# Substitutions in a nanobody designed against a Pseudomonas MarR regulator

The target is a MarR family transcriptional regulator from Pseudomonas, and the sequence used here may be just one domain of it. The binder is a 120-residue nanobody.

Target sequence: MAKSSGTQPKLSKVQANVMLWLSQGWDAHVPHGSVVEINGKHICNTATLHALEKAGLVAKEQSGLWTSTPEGKKLSPSYQEMDRE

Starting nanobody: QVKLQQSGGGLVQPGGSLRLSCAASESFEDTLMQGWYRQAPGNQRELVATILLFPDDLYADSVKGRFTISRDNAKNTVYLQMNNLEPGDTAVYYCNLFDISGGGDSADYWGQGTQVTVSS

The site centers on a target helix carrying K13, A16, N17, L20, W21 and Q24. To one side lie W26 and the strands and loop around N39, K41 and I43. To the other lie L11, L75 and P77. The starting nanobody spans this surface with its CDR loops and part of its framework. Residues are numbered sequentially along each chain, with no antibody numbering scheme.

All structures and binding effects here are model predictions, and experiments might show something different. Each mutant is built from and compared with the parent, meaning the best design so far.

## P55L+D108M

The P55L+D108M mutant's predicted affinity for the target decreases. In the parent, P55 in CDR2 rests against target I43, while D108 in CDR3 touches target P77 and hydrogen bonds to the S78 backbone. The mutant has no reliable pose. Losing proline's rigidity or aspartate's hydrogen bond could each matter, but the pair doesn't separate them.

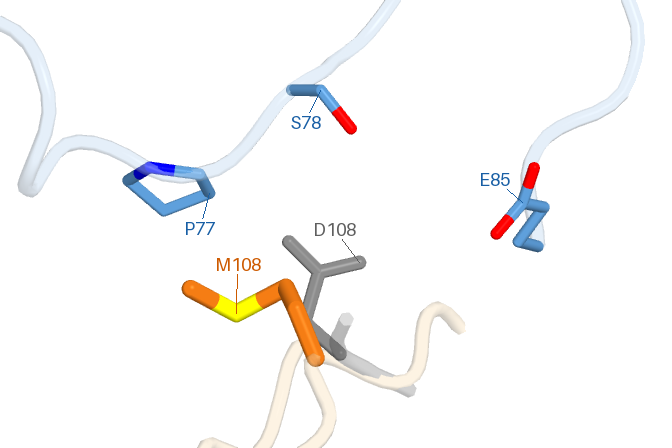
D108M laid onto the parent's pose near target P77, S78 and E85, with the old side chain gray, the new one orange and target residues blue. Only one of the repeated predictions is pictured each time, with dashes for its possible hydrogen bonds; the text counts only contacts that most of the models share.

## D56N+L58A

In this binder, D56N+L58A is predicted to reduce binding. Both positions are in CDR2, where D56 forms a salt bridge with target K41 and L58 packs against target W21, K41 and I43. The substitutions remove the charge and most of the hydrophobic side chain, and the model can no longer place the nanobody with confidence. Either loss could be responsible.

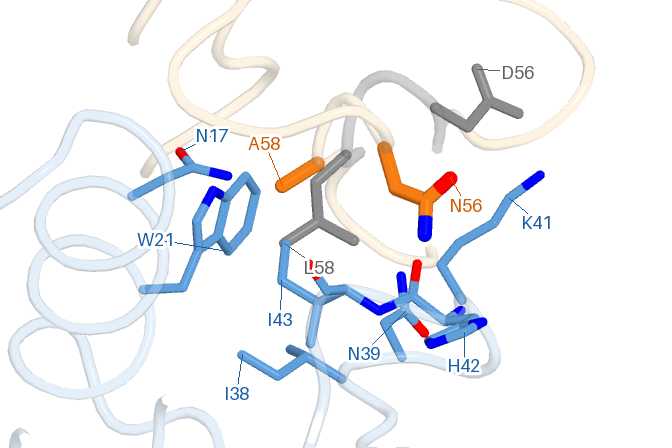
D56N and L58A laid onto the parent's pose, with target residues including W21, K41 and I43.

## F98I

Consider F98I. Relative to the parent, predicted affinity is lowered. The CDR3 residue F98 lies against target L75, S76 and P77, and with isoleucine there is no dependable pose. Isoleucine is still hydrophobic, so shape may be what counts: a flat ring can stack on a proline in a way a branched chain cannot.

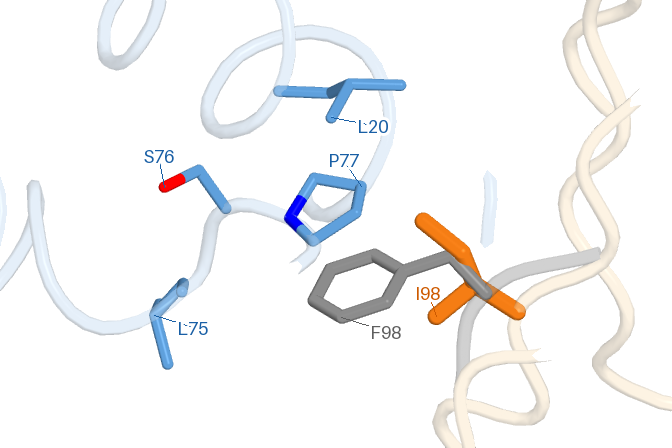
F98I laid onto the parent's pose beside target L20, L75, S76 and P77.

## F98P

The F98P mutant's computed affinity decreases. Again the ring that meets target L75, S76 and P77 is gone, and the binding mode becomes uncertain. Proline has little reach and no backbone NH, so it may also distort the base of CDR3.

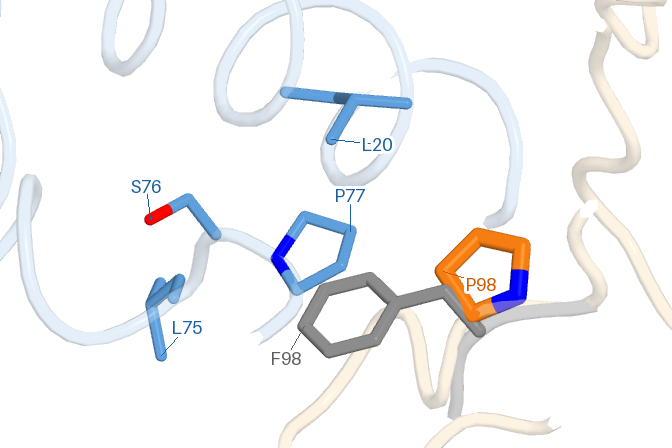
F98P laid onto the parent's pose beside target L20, L75, S76 and P77.

## D105W

D105W reduces this binder's modelled binding. D105 sits in CDR3 without any persistent contact to the target, and the tryptophan mutant has no reliable pose. The contacts don't explain this result.

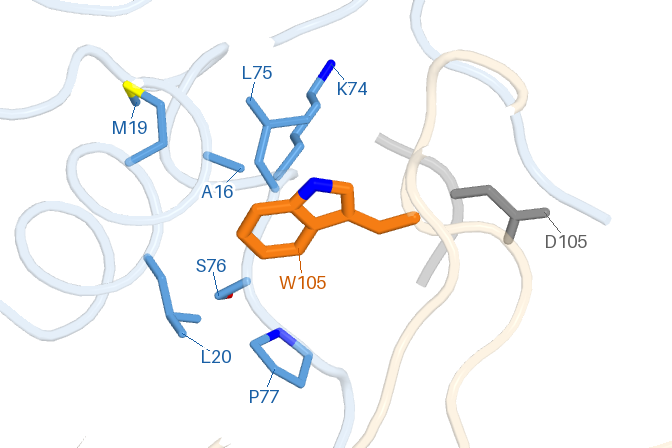
D105W laid onto the parent's pose, with target residues including L20, K74, L75 and P77.

## L53D+D57T+I100Y

Consider L53D+D57T+I100Y. Compared with the parent, predicted affinity is raised. In CDR2, L53 merely packs against target K13, whereas D53 forms a salt bridge with it. D57 has no lasting contact, whereas T57 makes a backbone hydrogen bond to target K41.

In CDR3, I100 packs on target L11, A16 and L75. Y100 keeps the packing on both leucines and adds a backbone-to-backbone hydrogen bond with L11. Elsewhere, binder M33, R45 and F98 lose contact with target K13, Y79 and S76, respectively.

The new polar contacts plausibly outweigh those losses, though no single substitution can take the credit. All three carry forward into the new parent.

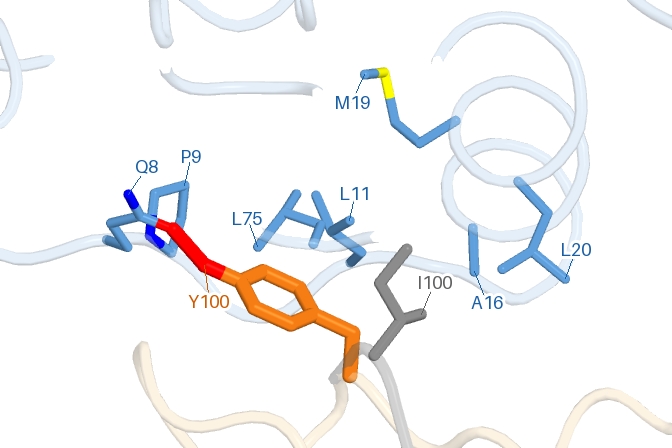
I100Y among target residues including Q8, L11, A16 and L75.

## L58F+S101Y

The L58F+S101Y mutant's predicted affinity decreases. L58 packs on target W21, I38 and K41, but F58 holds no stable contact. In CDR3, S101 grazes target K10 and L11, and Y101 only grazes K10.

The whole pose shifts. Binder L32 picks up target A16, but M33 loses target N17, and T50 loses both its hydrogen bond and its packing with target W21. The ring at 58 may fit poorly where leucine sat, although Y101 could contribute too.

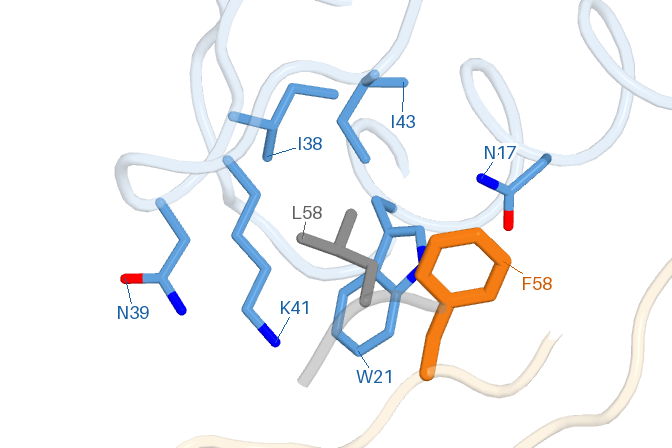
L58F with target residues including W21, I38, K41 and I43.

## D53W

In this binder, D53W is expected to reduce binding. It removes the carboxylate that pairs with target K13, and no convincing pose remains. Tryptophan can lie against a lysine, but this position seems to prefer a small, oppositely charged partner.

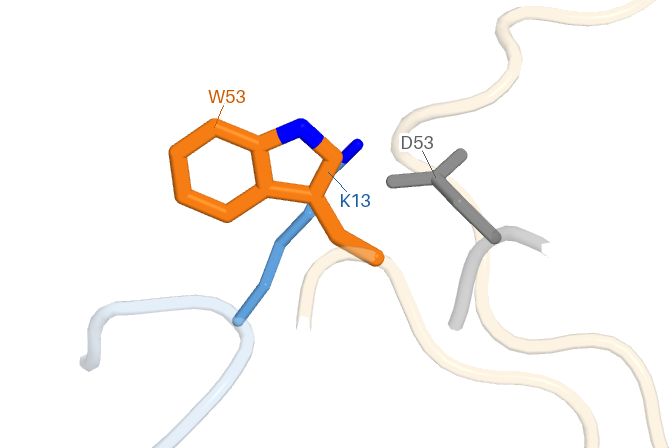
D53W next to target K13.

## M33R+Y59E

Take M33R+Y59E. Against the parent, computed affinity is lowered. M33 in CDR1 packs on target N17 and L20, and Y59 in CDR2 makes a backbone hydrogen bond to target N39. The mutant cannot be placed reliably. Arginine would bring a positive charge to a partly hydrophobic surface near target K13, which may be costly, but the effect of Y59E is mixed in.

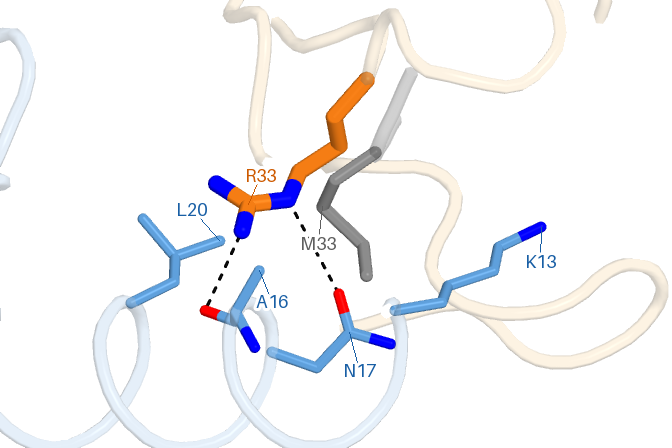
M33R beside target K13, A16, N17 and L20.

## D108E

The D108E mutant's modelled affinity decreases. In this parent D108 packs on target P77, and with glutamate the pose is uncertain. The charge is unchanged, so the extra methylene is the likely problem, suggesting that this spot suits a short side chain.

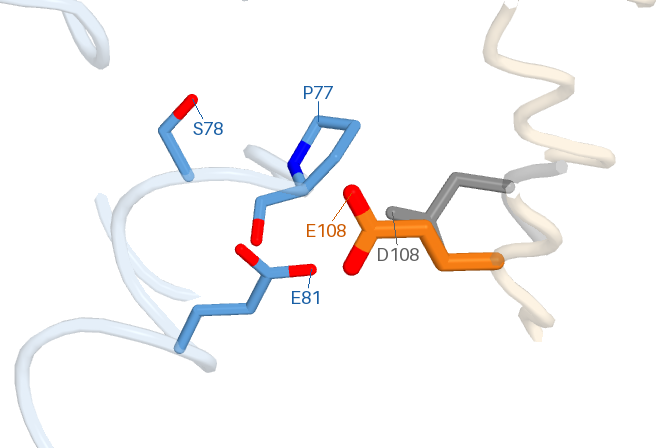
D108E near target P77, S78 and E81.

## L58W+F98Y

In this binder, L58W+F98Y is predicted to reduce binding sharply. L58 nestles against target W21, I38 and K41, and F98 rests on target P77. Both substitutions add bulk and a polar group at packed positions, and the model finds no trustworthy pose. Crowding is a reasonable guess, but it can't be pinned on either one.

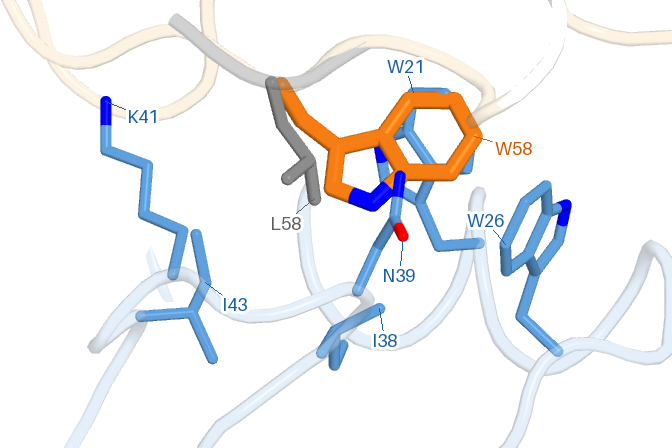
L58W laid onto the parent's pose, with target residues including W21, W26, I38 and K41.

## T31V+F98L+Y100F

Consider T31V+F98L+Y100F. Relative to the parent, predicted affinity is far lower. T31 in CDR1 only brushes target K13, F98 packs on target P77, and Y100 packs on target L11 and L75 while bonding to the L11 backbone. The mutant has no dependable pose.

F98L is a suspect, since replacing that ring alone also lowers predicted affinity. The hydroxyls lost at 31 and 100 may matter as well.

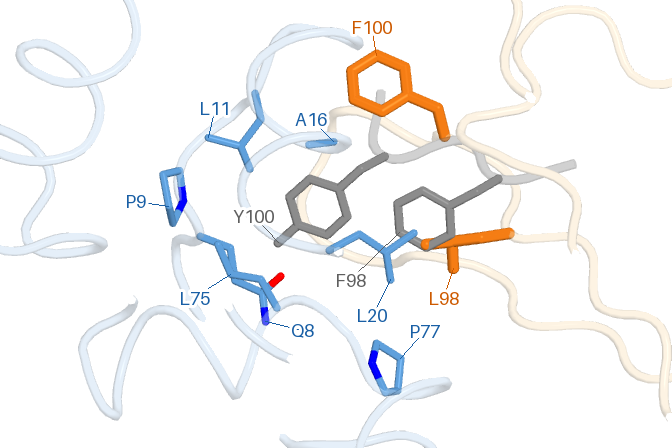
F98L and Y100F with target residues including L11, L20, L75 and P77.

## T50W

The T50W mutant's expected affinity decreases. T50 in CDR2 hydrogen bonds to target N17 and W21 and also packs against W21. Tryptophan lacks that hydroxyl and is probably too large for a position so close to the helix. Its binding mode is unresolved.

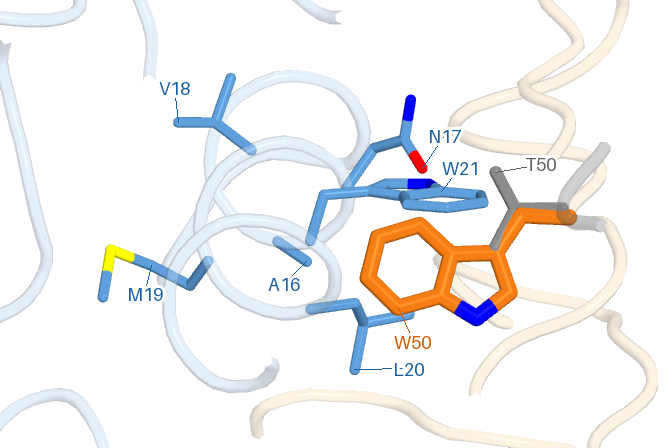
T50W laid onto the parent's pose against target residues including N17, L20 and W21.

## D108N

In this binder, D108N is predicted to boost binding. N108 keeps aspartate's packing on target P77 and adds a hydrogen bond to that residue's backbone, while binder M33 loses touch with target L20.

Asparagine is about the same size as aspartate, but its amide can donate a hydrogen bond to a carbonyl, which a charged carboxylate cannot. That likely explains the gain, and glutamate offers neither the size nor the donor. D108N joins the parent.

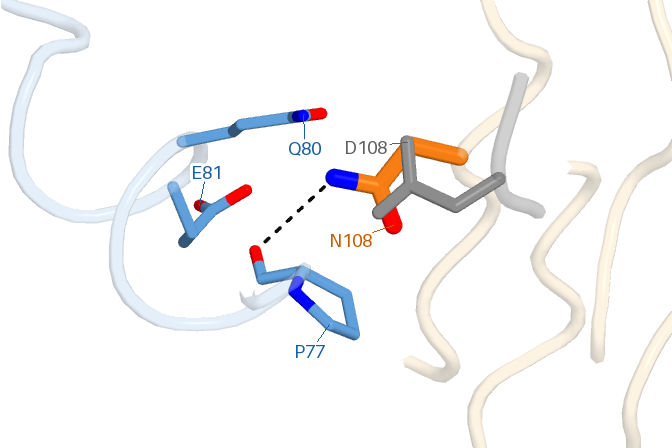
D108N near target P77, Q80 and E81.

## M33I

Consider M33I. Relative to the parent, computed affinity is raised. M33 here packs on target A16 and N17, and I33 extends that contact to K13 and L20. A compact, branched hydrophobe appears to fit this helix face better than a long, flexible chain.

Other contacts adjust. Binder T50 regains its hydrogen bond to target N17, and binder F98 takes up packing on target L20 as T50 gives it up. Binder Y100 loses a hydrogen bond to the target L75 backbone. M33I is kept.

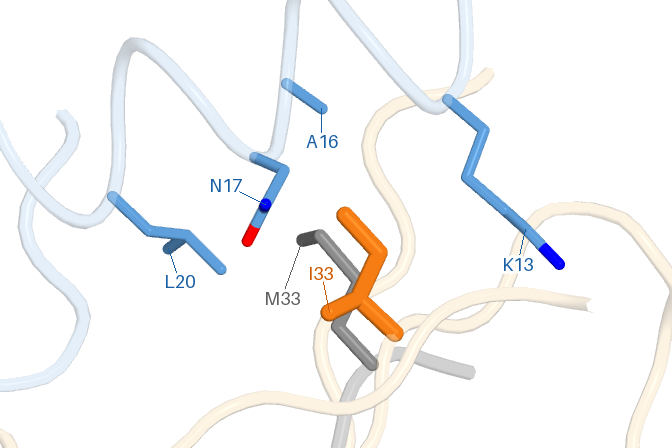
M33I against target K13, A16, N17 and L20.

## L32W+S101N

The L32W+S101N mutant's predicted affinity increases. In CDR1, W32 only skims target K13, just as L32 does. N101 packs on target K10, which S101 hardly reaches. Next door, binder Y100 gives up target A16, gains packing on Q8 and recovers its backbone hydrogen bond with L11.

The visible gains cluster around CDR3, hinting at a better fit to the target's N-terminal loop, but neither substitution is tested alone. Both are kept.

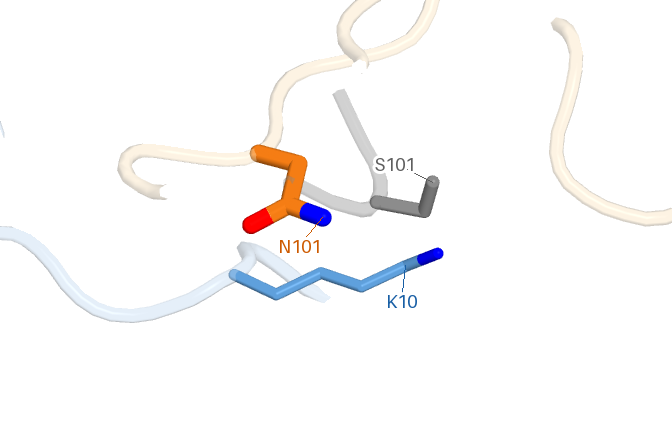
S101N beside target K10.

## The best design

The best design carries L32W+M33I+L53D+D57T+I100Y+S101N+D108N. Its predicted binding is far better than the starting nanobody's, and its interface is modelled with confidence.

Final nanobody: QVKLQQSGGGLVQPGGSLRLSCAASESFEDTWIQGWYRQAPGNQRELVATILDFPDTLYADSVKGRFTISRDNAKNTVYLQMNNLEPGDTAVYYCNLFDYNGGGDSANYWGQGTQVTVSS

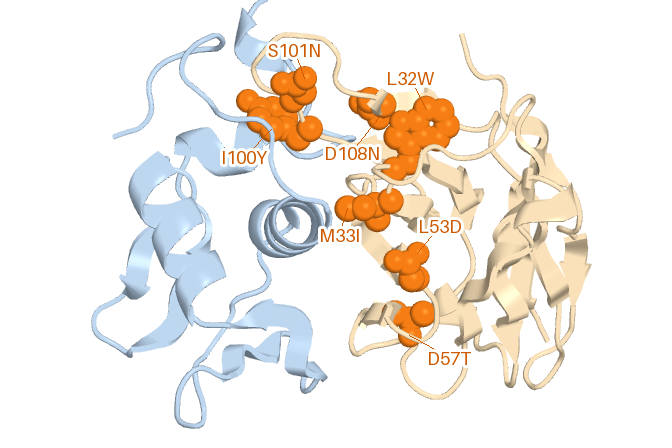
The final complex, with the target pale blue, the binder pale orange and side chains that differ from the start as orange spheres.

## What this target wants from a binder

Along the target's central helix, the predictions favor compact side chains: isoleucine at binder position 33 to cover K13, A16, N17 and L20, and threonine at 50 to hydrogen bond with N17 and W21. Aspartate at 53 supplies a partner for target K13. Binder L47 and L52 also pack on this helix, though neither is varied here.

On the strand side, the favored design keeps leucine at 58 against target W21, I38, K41 and I43, flanked by backbone hydrogen bonds from binder T57 and Y59. Every mutant replacing L58 fares worse, though each carries a second substitution.

At target P77, the predictions favor phenylalanine at binder position 98 and a short hydrogen bond donor, asparagine, at 108, with framework Y37 and W110 packing alongside. Binder Y100 and N101 engage the target's N-terminal loop, although both arrive in combinations and their individual value is less certain.

The predictions argue against tryptophan at binder positions 50, 53 or 105, glutamate at 108, and giving up the phenylalanine at 98. Extra bulk is no shortcut on this surface, where the gains traceable to a single substitution come from side chains of similar size with better shape or hydrogen bonding.